# Nanobody mutants against a clostridial methionine–tRNA ligase

The target was methionine–tRNA ligase from an uncultured Clostridium sp., possibly a single domain of it.

Target sequence: MDYDTFSKVEMRVAKVTACEKMKESRKLLKLTVFDGERERTILSGIAKWYEPEHLIGKQVGIVANLAPRPMMSGKYLSEGMILAADTADGGAAVFFFNDDVLPGSRIH

Starting nanobody (numbered sequentially, as is the target): QVQLVESGGGLVQAEGSLRLSCLVSGDTSYALSMGWYRQAPGKQREFVARITNLGTIEYADSVRGRFTISKDNSKKTLYLQMGSLQPEDTAVYYCRLHDWEIYWGQGTQVTVSS

The predicted pose of the binder on its target:
Amino acid sequence: MDYDTFSKVEMRVAKVTACEKMKESRKLLKLTVFDGERERTILSGIAKWYEPEHLIGKQVGIVANLAPRPMMSGKYLSEGMILAADTADGGAAVFFFNDDVLPGSRIH
Amino acid sequence: QVQLVESGGGLVQAEGSLRLSCLVSGDTSYALSMGWYRQAPGKQREFVARITNLGTIEYADSVRGRFTISKDNSKKTLYLQMGSLQPEDTAVYYCRLHDWEIYWGQGTQVTVSS
């Protein structure tokens, strides 16, 4: 992948302003995040490893320029993706920013 | 929704071979990676092999050189070719698909006798 292609992927810092478990799924959390310009809704399959109270107020990385993905047979639209990595046992780990960063900052 | 069904497990003698299959159904257009994990009795589930949507393949150190992961997109099937099997490879092997959610199959038992 050349730099021009990489530069088209928009990864941003976003602040989690709300988070809830979904009745319709044991796997999905519904997050509201502030991306530096607006709030957006992201559905993420991390509910097994994260409780809402541990995410609210945190700053996470998102892929901000994905086309919205229909989730749950089209009932919800997810407006991005939370950056995460696989754990050794096949789960997911979200990374967080330790220092103060501004929501909307481009991740590079 | 995605569903995963493993097959191909069984009893095999040490140094033997098995090929595991994972039949994938549902919408895979968002899949980021597919792979195999295994869980031996009394142990945590552990990574075995993974192939990403970009074609990157990774193996656990304990299986590198003995196992080969592959996929056939036309058959919607992920494979694990296991060679030089040892008793330590005895476990339930799980297929995993990662998109915005994580999906697991039901597992298939592999038992390697000495």
């Amino acid at each position: 992948m050349d730099y021009d292609t990489f530069s088209k992927v928009e990864m941003r810092v976003a602040k989690v302003t709300a988070c809830e478990k979904m009745k319709e799924s044991r796997k999905l959390l519904k997050l509201t995040v502030f991306d530096g310009e607006r709030e957006r809704t992201i559905l993420s399959g991390i509910a097994k490893w994260y409780e809402p109270e541990h995410l609210i107020g945190k700053q996470v990385g998102i892929v901000a320029n994905l086309a919205p993905r229909p989730m749950m047979s089209g009932k919800y639209l997810s407006e991005g993706m939370i950056l995460a990595a696989d754990t050794a046992d096949g789960g997911a780990a979200v990374f967080f920013f330790n220092d103060d960063v501004l929501p909307g900052s481009r991740i590079h | 929704q995605v569903q995963l069904v493993e097959s191909g497990g069984g009893l095999v003698q040490a140094e033997g071979s098995l090929r595991l299959s994972c039949l994938v159904s549902g919408d895979t257009s968002y899949a980021l990676s597919m792979g195999w994990y295994r869980q031996a009795p009394g142990k945590q589930r552990e990574f075995v092999a993974r192939i990403t949507n970009l074609g990157t393949i990774e193996y656990a150190d304990s299986v590198r050189g003995r196992f080969t992961i592959s996929k056939d997109n036309s058959k919607k099937t992920l494979y694990l070719q296991m060679g030089s099997l040892q008793p330590e490879d005895t476990a339930v092997y799980y297929c995993r698909l990662h998109d915005w959610e994580i999906y697991w199959g039901q597992g298939t038992q592999v038992t390697v006798s000495s």

All structures here were computed, and each verdict on a mutant rests on a predicted interface, with no affinity measured.

## CDR2 and the CDR1 contact with Arg69

Leu54→Gly, in the binder's CDR2, was predicted to be helpful. Neither the leucine nor the glycine kept up any contact with the target, so the interface offered no direct explanation. Glycine allows backbone angles that other residues disfavor, and it may have let the loop settle more comfortably. This mutant became the running best, and Gly54 was carried forward.

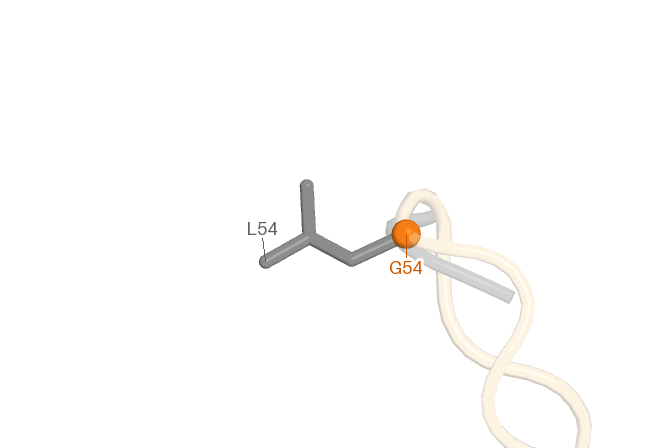
Leu54→Gly in close-up, with the old side chain in gray and the new residue in orange; target residues, blue in these views, are too far away to appear here. In every panel, a dashed line is a polar contact in that particular model; the text goes by what most predictions agree on, which may be fewer bonds.

In CDR1, Tyr30→Asp was predicted to be very harmful. The tyrosine had rested against Arg69, on a strand of the target, whereas the aspartate mutant could not be placed on the target with confidence. An acid might seem a natural partner for arginine, but aspartate is short and has no broad face to lay against the flat guanidinium group. The result suggested that opposite charge could not stand in for the ring.

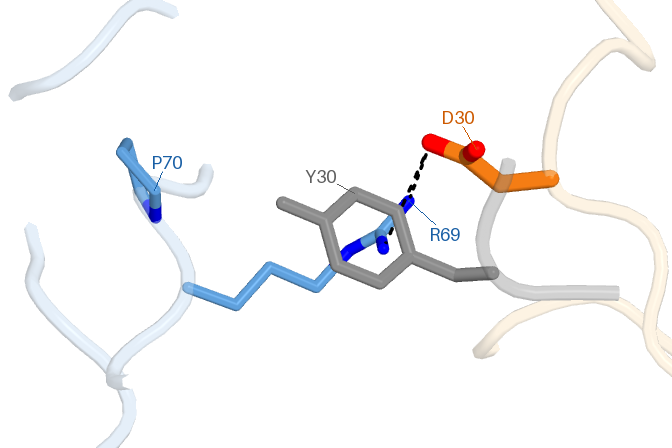
Tyr30→Asp, shown with target residues Arg69 and Pro70.

Tyr30→Gln was predicted to be harmful. Glutamine replaced the tyrosine's packing with a hydrogen bond to the target's Arg69. Meanwhile, the binder's Trp100 in CDR3 lost the hydrogen bond between its backbone and that of target Gly45. The new polar contact was apparently a poor trade, and the effect of the mutation reached beyond CDR1. Tyr30 was retained.

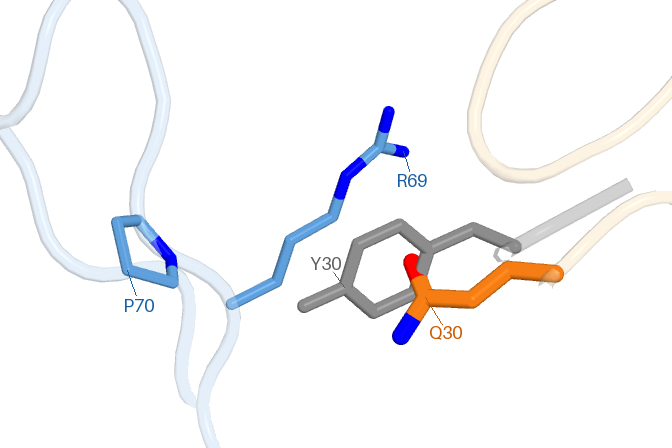
Tyr30→Gln beside Arg69 and Pro70 of the target.

## The CDR3 side of the interface and Arg69

The CDR3 mutation Glu101→Leu was predicted to be harmless, with no real gain either. Glutamate had lain against Lys27 and Leu28 in a target loop, without forming a salt bridge to the lysine. Leucine touched only Leu28. The negative charge therefore seemed dispensable, although a hydrophobic side chain was not enough in itself to improve the design. The running best kept its glutamate.

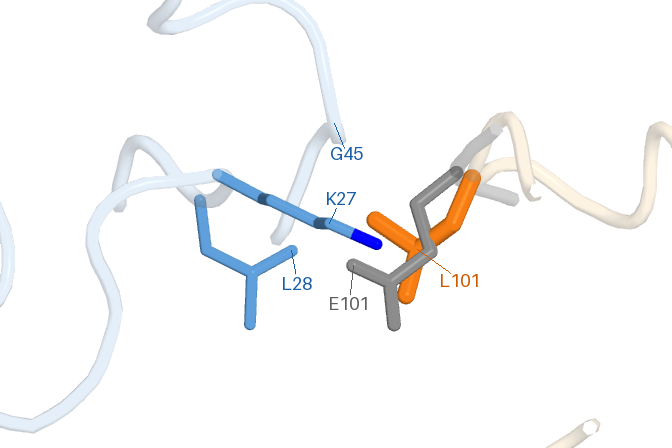
Glu101→Leu with the target's Lys27, Leu28 and Gly45.

At the base of CDR3, Arg96→Met was predicted to be harmful. The arginine had formed a salt bridge with target Asp86, and it had both packed against target Gly90 and hydrogen-bonded to its backbone. Methionine, long but uncharged and unable to donate a hydrogen bond, only grazed Asp86. Other binder residues picked up contacts: Phe47 made a backbone-to-backbone hydrogen bond with target Ala88, and His98 hydrogen-bonded to Asp86. These evidently did not make up for the arginine, which stayed in the design.

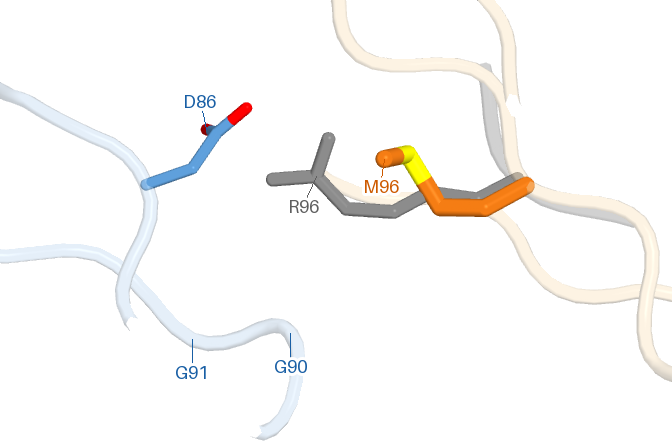
Arg96→Met near target residues Asp86, Gly90 and Gly91.

Back in CDR1, Tyr30→Arg was predicted to be harmful. The new arginine still packed against the target's Arg69, as flat guanidinium groups can, but it brought like charges close together. The binder's Phe47 gained a backbone hydrogen bond with target Ala88, while its Trp100 lost the one with target Gly45. Tyrosine had supplied the packing without the positive charge, which may be why it fared better.

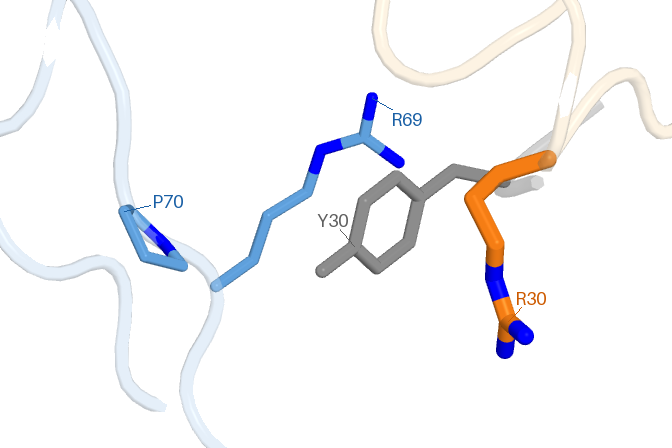
Tyr30→Arg next to the target's Arg69 and Pro70.

For Tyr103→Gly, at the end of CDR3, the predicted effect was severely harmful. The tyrosine had only brushed the target's Lys27, yet without it the model found no reliable arrangement of the complex. So light a contact hardly accounted for so large a loss. One possibility was that the ring supported the shape of CDR3, which a flexible glycine would do poorly. The mutation was dropped.

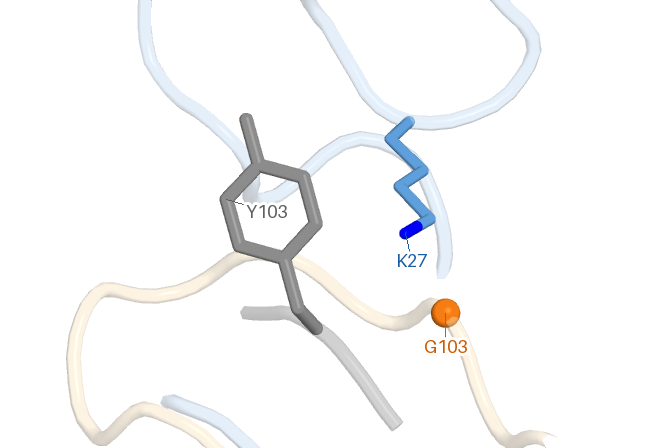
Tyr103→Gly, superimposed on the earlier design's pose, with target Lys27.

Trp100→Asp, in the middle of CDR3, was predicted to be helpful. Tryptophan had spread across the target's Arg69, Met71, Ser78 and Met81, while its backbone hydrogen-bonded to that of Gly45. Aspartate preserved the backbone bond and the contact with Met81 but gave up the remaining packing. In the binder's framework, Arg45 gained a hydrogen bond to the backbone of target Asp89, though it also came close to the like-charged target Lys48.

Aspartate made no salt bridge with Arg69 in this model, so direct charge pairing was not an evident cause. A smaller side chain may instead have let the nanobody seat itself better, bringing its framework into play. The mutant became the running best, now carrying Gly54 and Asp100.

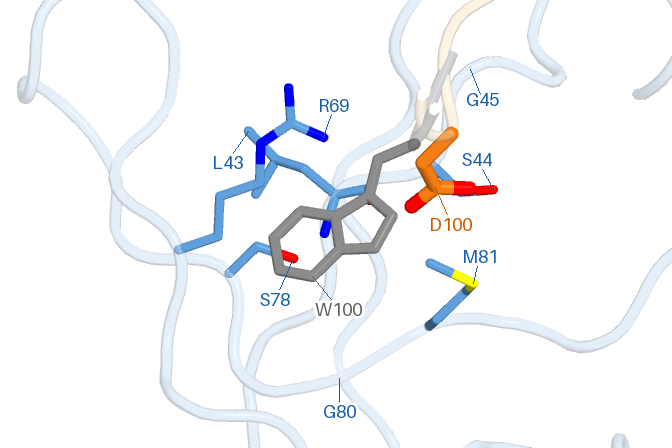
Trp100→Asp among target residues Leu43, Ser44, Gly45, Arg69, Ser78, Gly80 and Met81.

## The contacts at Arg69, Lys27 and Met81

On this background, Tyr30→Glu was predicted to be strongly harmful. The ring's packing against target Arg69 gave way to a complex with no dependable orientation. Glutamate reaches farther than aspartate and could in principle pair with an arginine, but the extra length did not rescue the negative charge. Both acids pointed to the shape of tyrosine mattering more than charge complementarity at this position.

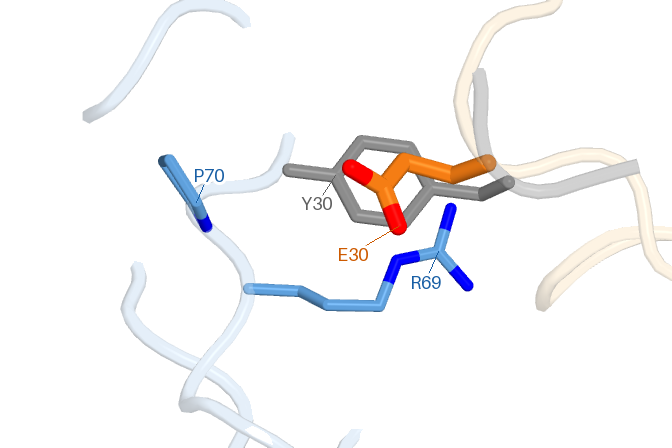
Tyr30→Glu, drawn with Arg69 and Pro70 of the target.

Tyr30→Lys was predicted to be very harmful as well. Lysine still lay against the target's Arg69, at the price of putting positive charges side by side. Elsewhere, the binder's Asp100 shifted its contact from target Met81 to Met71, and framework Gln44 lost touch with target Asp89. The binder's Arg45 moved away from target Lys48, but that relief was apparently too small to matter. Acidic, basic and neutral polar replacements had all fared worse than Tyr30, consistent with a preference for an uncharged aromatic face.

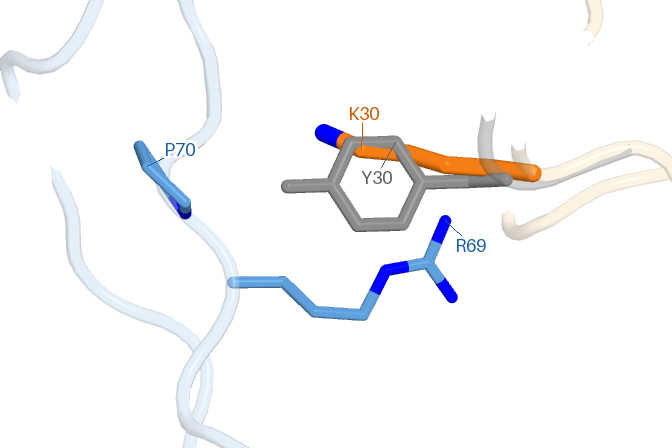
Tyr30→Lys alongside target residues Arg69 and Pro70.

The prediction for Tyr103→Glu was that it would be highly harmful. The tyrosine's glancing contact with target Lys27 might have seemed an opening for a salt bridge, but the glutamate mutant had no trustworthy placement on the target. Because both glycine and glutamate had this effect, added flexibility could not be the whole explanation. A structural role for the aromatic side chain fitted both results, though the contacts did not establish it.

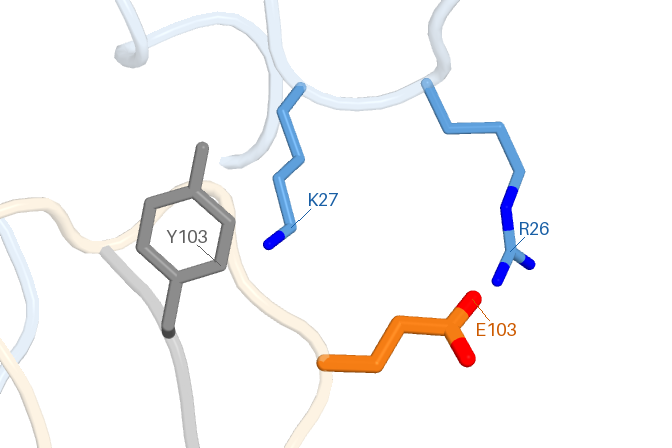
Tyr103→Glu laid onto the earlier design's pose, with the target's Arg26 and Lys27.

Glu101→Met was predicted to be helpful. In the running best, glutamate had touched only the target's Leu28, whereas methionine packed against both Leu28 and Lys27. The binder's Tyr103 also settled against Lys27. The binder's Asp100 lost its backbone-to-backbone hydrogen bond with target Gly45, although it was still hydrogen-bonded to that glycine's backbone in another way.

Methionine is flexible and unbranched, so it may have followed the nonpolar surface of Leu28 and the hydrocarbon stem of Lys27 better than the branched leucine tried on an earlier background. Met101 joined Gly54 and Asp100 in the new running best.

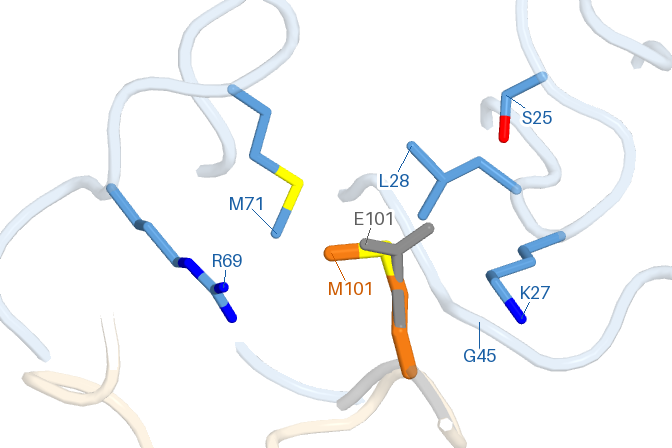
Glu101→Met with target residues Ser25, Lys27, Leu28, Gly45, Arg69 and Met71.

In CDR1, Leu32→Ile was predicted to be harmless and left the design about where it was. Both side chains packed against Met81, in a loop of the target. They have the same size and similar hydrophobicity, and the flexible methionine could probably accommodate either branching pattern. With nothing gained, Leu32 stayed.

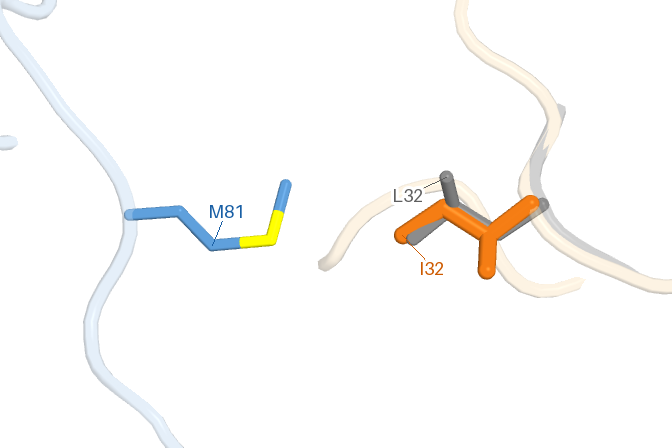
Leu32→Ile against the target's Met81.

## The Asp86–Gly90 segment

Arg96→Asn was predicted to be harmful. The salt bridge to target Asp86 and the hydrogen bond and packing at Gly90 all disappeared, and the shorter asparagine held no lasting contact with the target. The binder's His98 hydrogen-bonded to Asp86, its Arg50 added packing there, and its Phe47 formed a backbone bond with target Ala88. However, binder Gln44 came off target Asp89, and binder Tyr103 came off target Lys27. A side chain able to donate hydrogen bonds seemed of little use without the reach and charge of arginine.

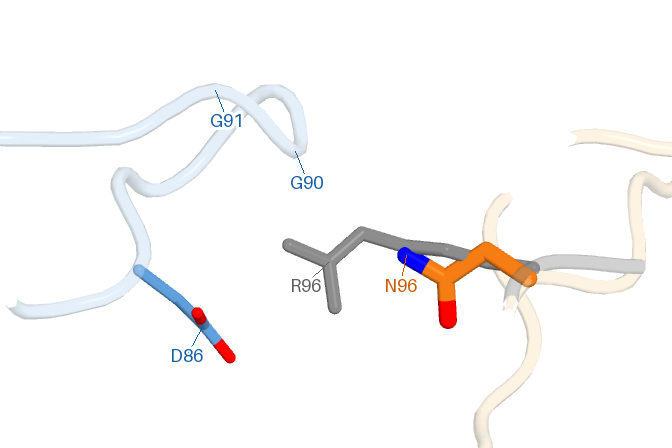
Arg96→Asn, shown with Asp86, Gly90 and Gly91 of the target.

Serine fared similarly, with Arg96→Ser predicted to be harmful. It too failed to engage the target steadily in place of the arginine. The binder's Phe47 and His98 again bonded to target Ala88 and Asp86, respectively, and its Asp100 gained a hydrogen bond to target Ser44. Against that, binder Asp99 lost its backbone hydrogen bond to target Arg69, and binder Tyr103 lost its packing on Lys27. With methionine, asparagine and serine alike, substitute hydrogen bonds appeared without restoring the prediction. Arg96 remained, probably favored because it could engage Asp86 and Gly90 at once.

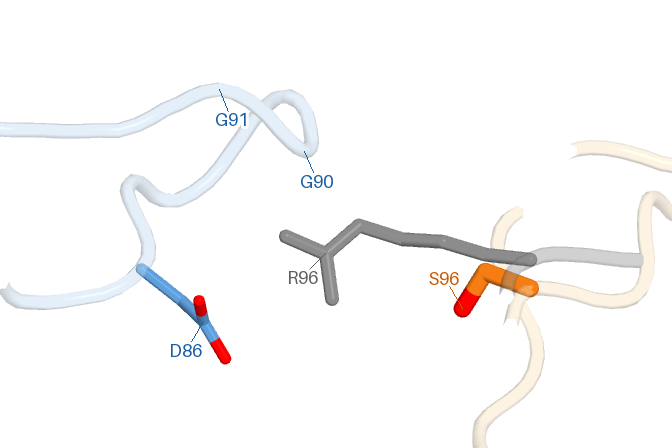
Arg96→Ser near the target's Asp86, Gly90 and Gly91.

## The surface around Met81

Asp100→Phe was predicted to be severely harmful. Aspartate had hydrogen-bonded to the backbone of target Gly45 and touched Met81. Phenylalanine kept the Met81 contact and added packing against target Arg69, but the bond to Gly45 was gone, as was the contact between binder Tyr103 and target Lys27. Tryptophan had also done worse than aspartate here, even with a bond to Gly45 intact. Together, these results suggested that a bulky ring at this position hindered the overall fit despite its extra contacts.

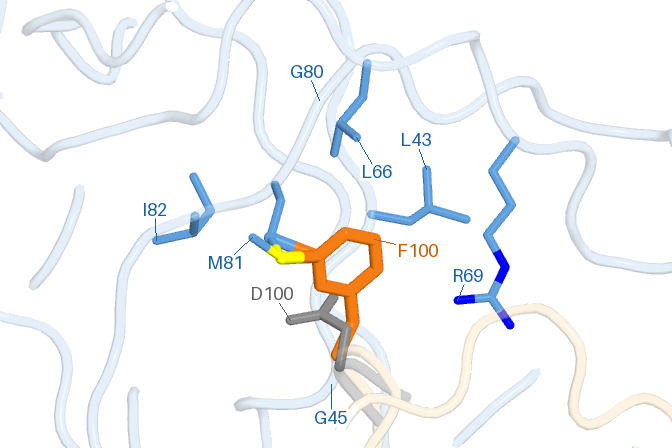
Asp100→Phe amid target residues Leu43, Gly45, Leu66, Arg69, Gly80, Met81 and Ile82.

Leu32→Arg was predicted to be very harmful. Like leucine, arginine packed against the target's Met81, but it brought a long, charged side chain to a nonpolar partner. The binder's Asp100 gained a salt bridge with target Arg69 and regained its backbone-to-backbone bond with Gly45. In exchange, binder Asp99 lost its backbone bond to Arg69, and binder Tyr103 left Lys27. Since isoleucine had been tolerated, the likely problem was arginine's charge or length, which the new polar contacts did not offset.

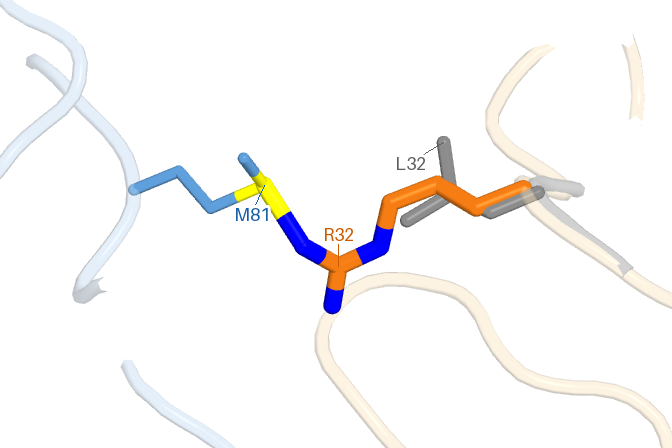
Leu32→Arg beside target Met81.

## The overall interface

The best design carried Leu54→Gly + Trp100→Asp + Glu101→Met. Its modelled interface was confident, and together these mutations were predicted to be very helpful relative to the starting nanobody.

Final sequence: QVQLVESGGGLVQAEGSLRLSCLVSGDTSYALSMGWYRQAPGKQREFVARITNGGTIEYADSVRGRFTISKDNSKKTLYLQMGSLQPEDTAVYYCRLHDDMIYWGQGTQVTVSS

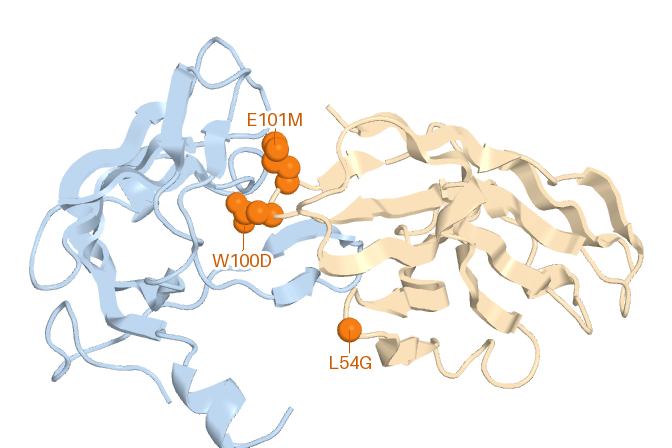
The whole final complex, with the target in pale blue, the binder in pale orange and the side chains that differ from the start as orange spheres.

## What the target wants from a binder

The predictions favored a long, positively charged arginine at binder position 96, reaching the target's Asp86 and Gly90. At target Arg69, they favored the ring of binder Tyr30 over every polar or charged replacement tried. Around target Met81 and Gly45, they preferred a medium-sized hydrophobic residue at binder position 32, either leucine or isoleucine, and a small aspartate at position 100. The target's Lys27–Leu28 loop was best served by a flexible methionine at binder position 101, with Tyr103 kept. Glycine was preferred to leucine at position 54, away from the contacts.

Other contacts in the final model were never tested by mutation. The binder's Arg50 formed a salt bridge with target Asp86, and its Asp99 formed one with Arg69. Binder Ile102 made a backbone hydrogen bond to target Lys27 and packed against Trp49 and Gly91. Framework residues Tyr37, Gln44, Arg45 and Trp104 lined the target's Asp89–Gly90 stretch.

The predictions argued against either charge at binder position 30, arginine at 32, neutral substitutes at 96, bulky aromatics at 100, and glycine or glutamate at 103. They also cautioned against judging a residue by its contacts alone: the extensively packed Trp100 was better replaced, while Tyr103 was needed even when it scarcely touched the target.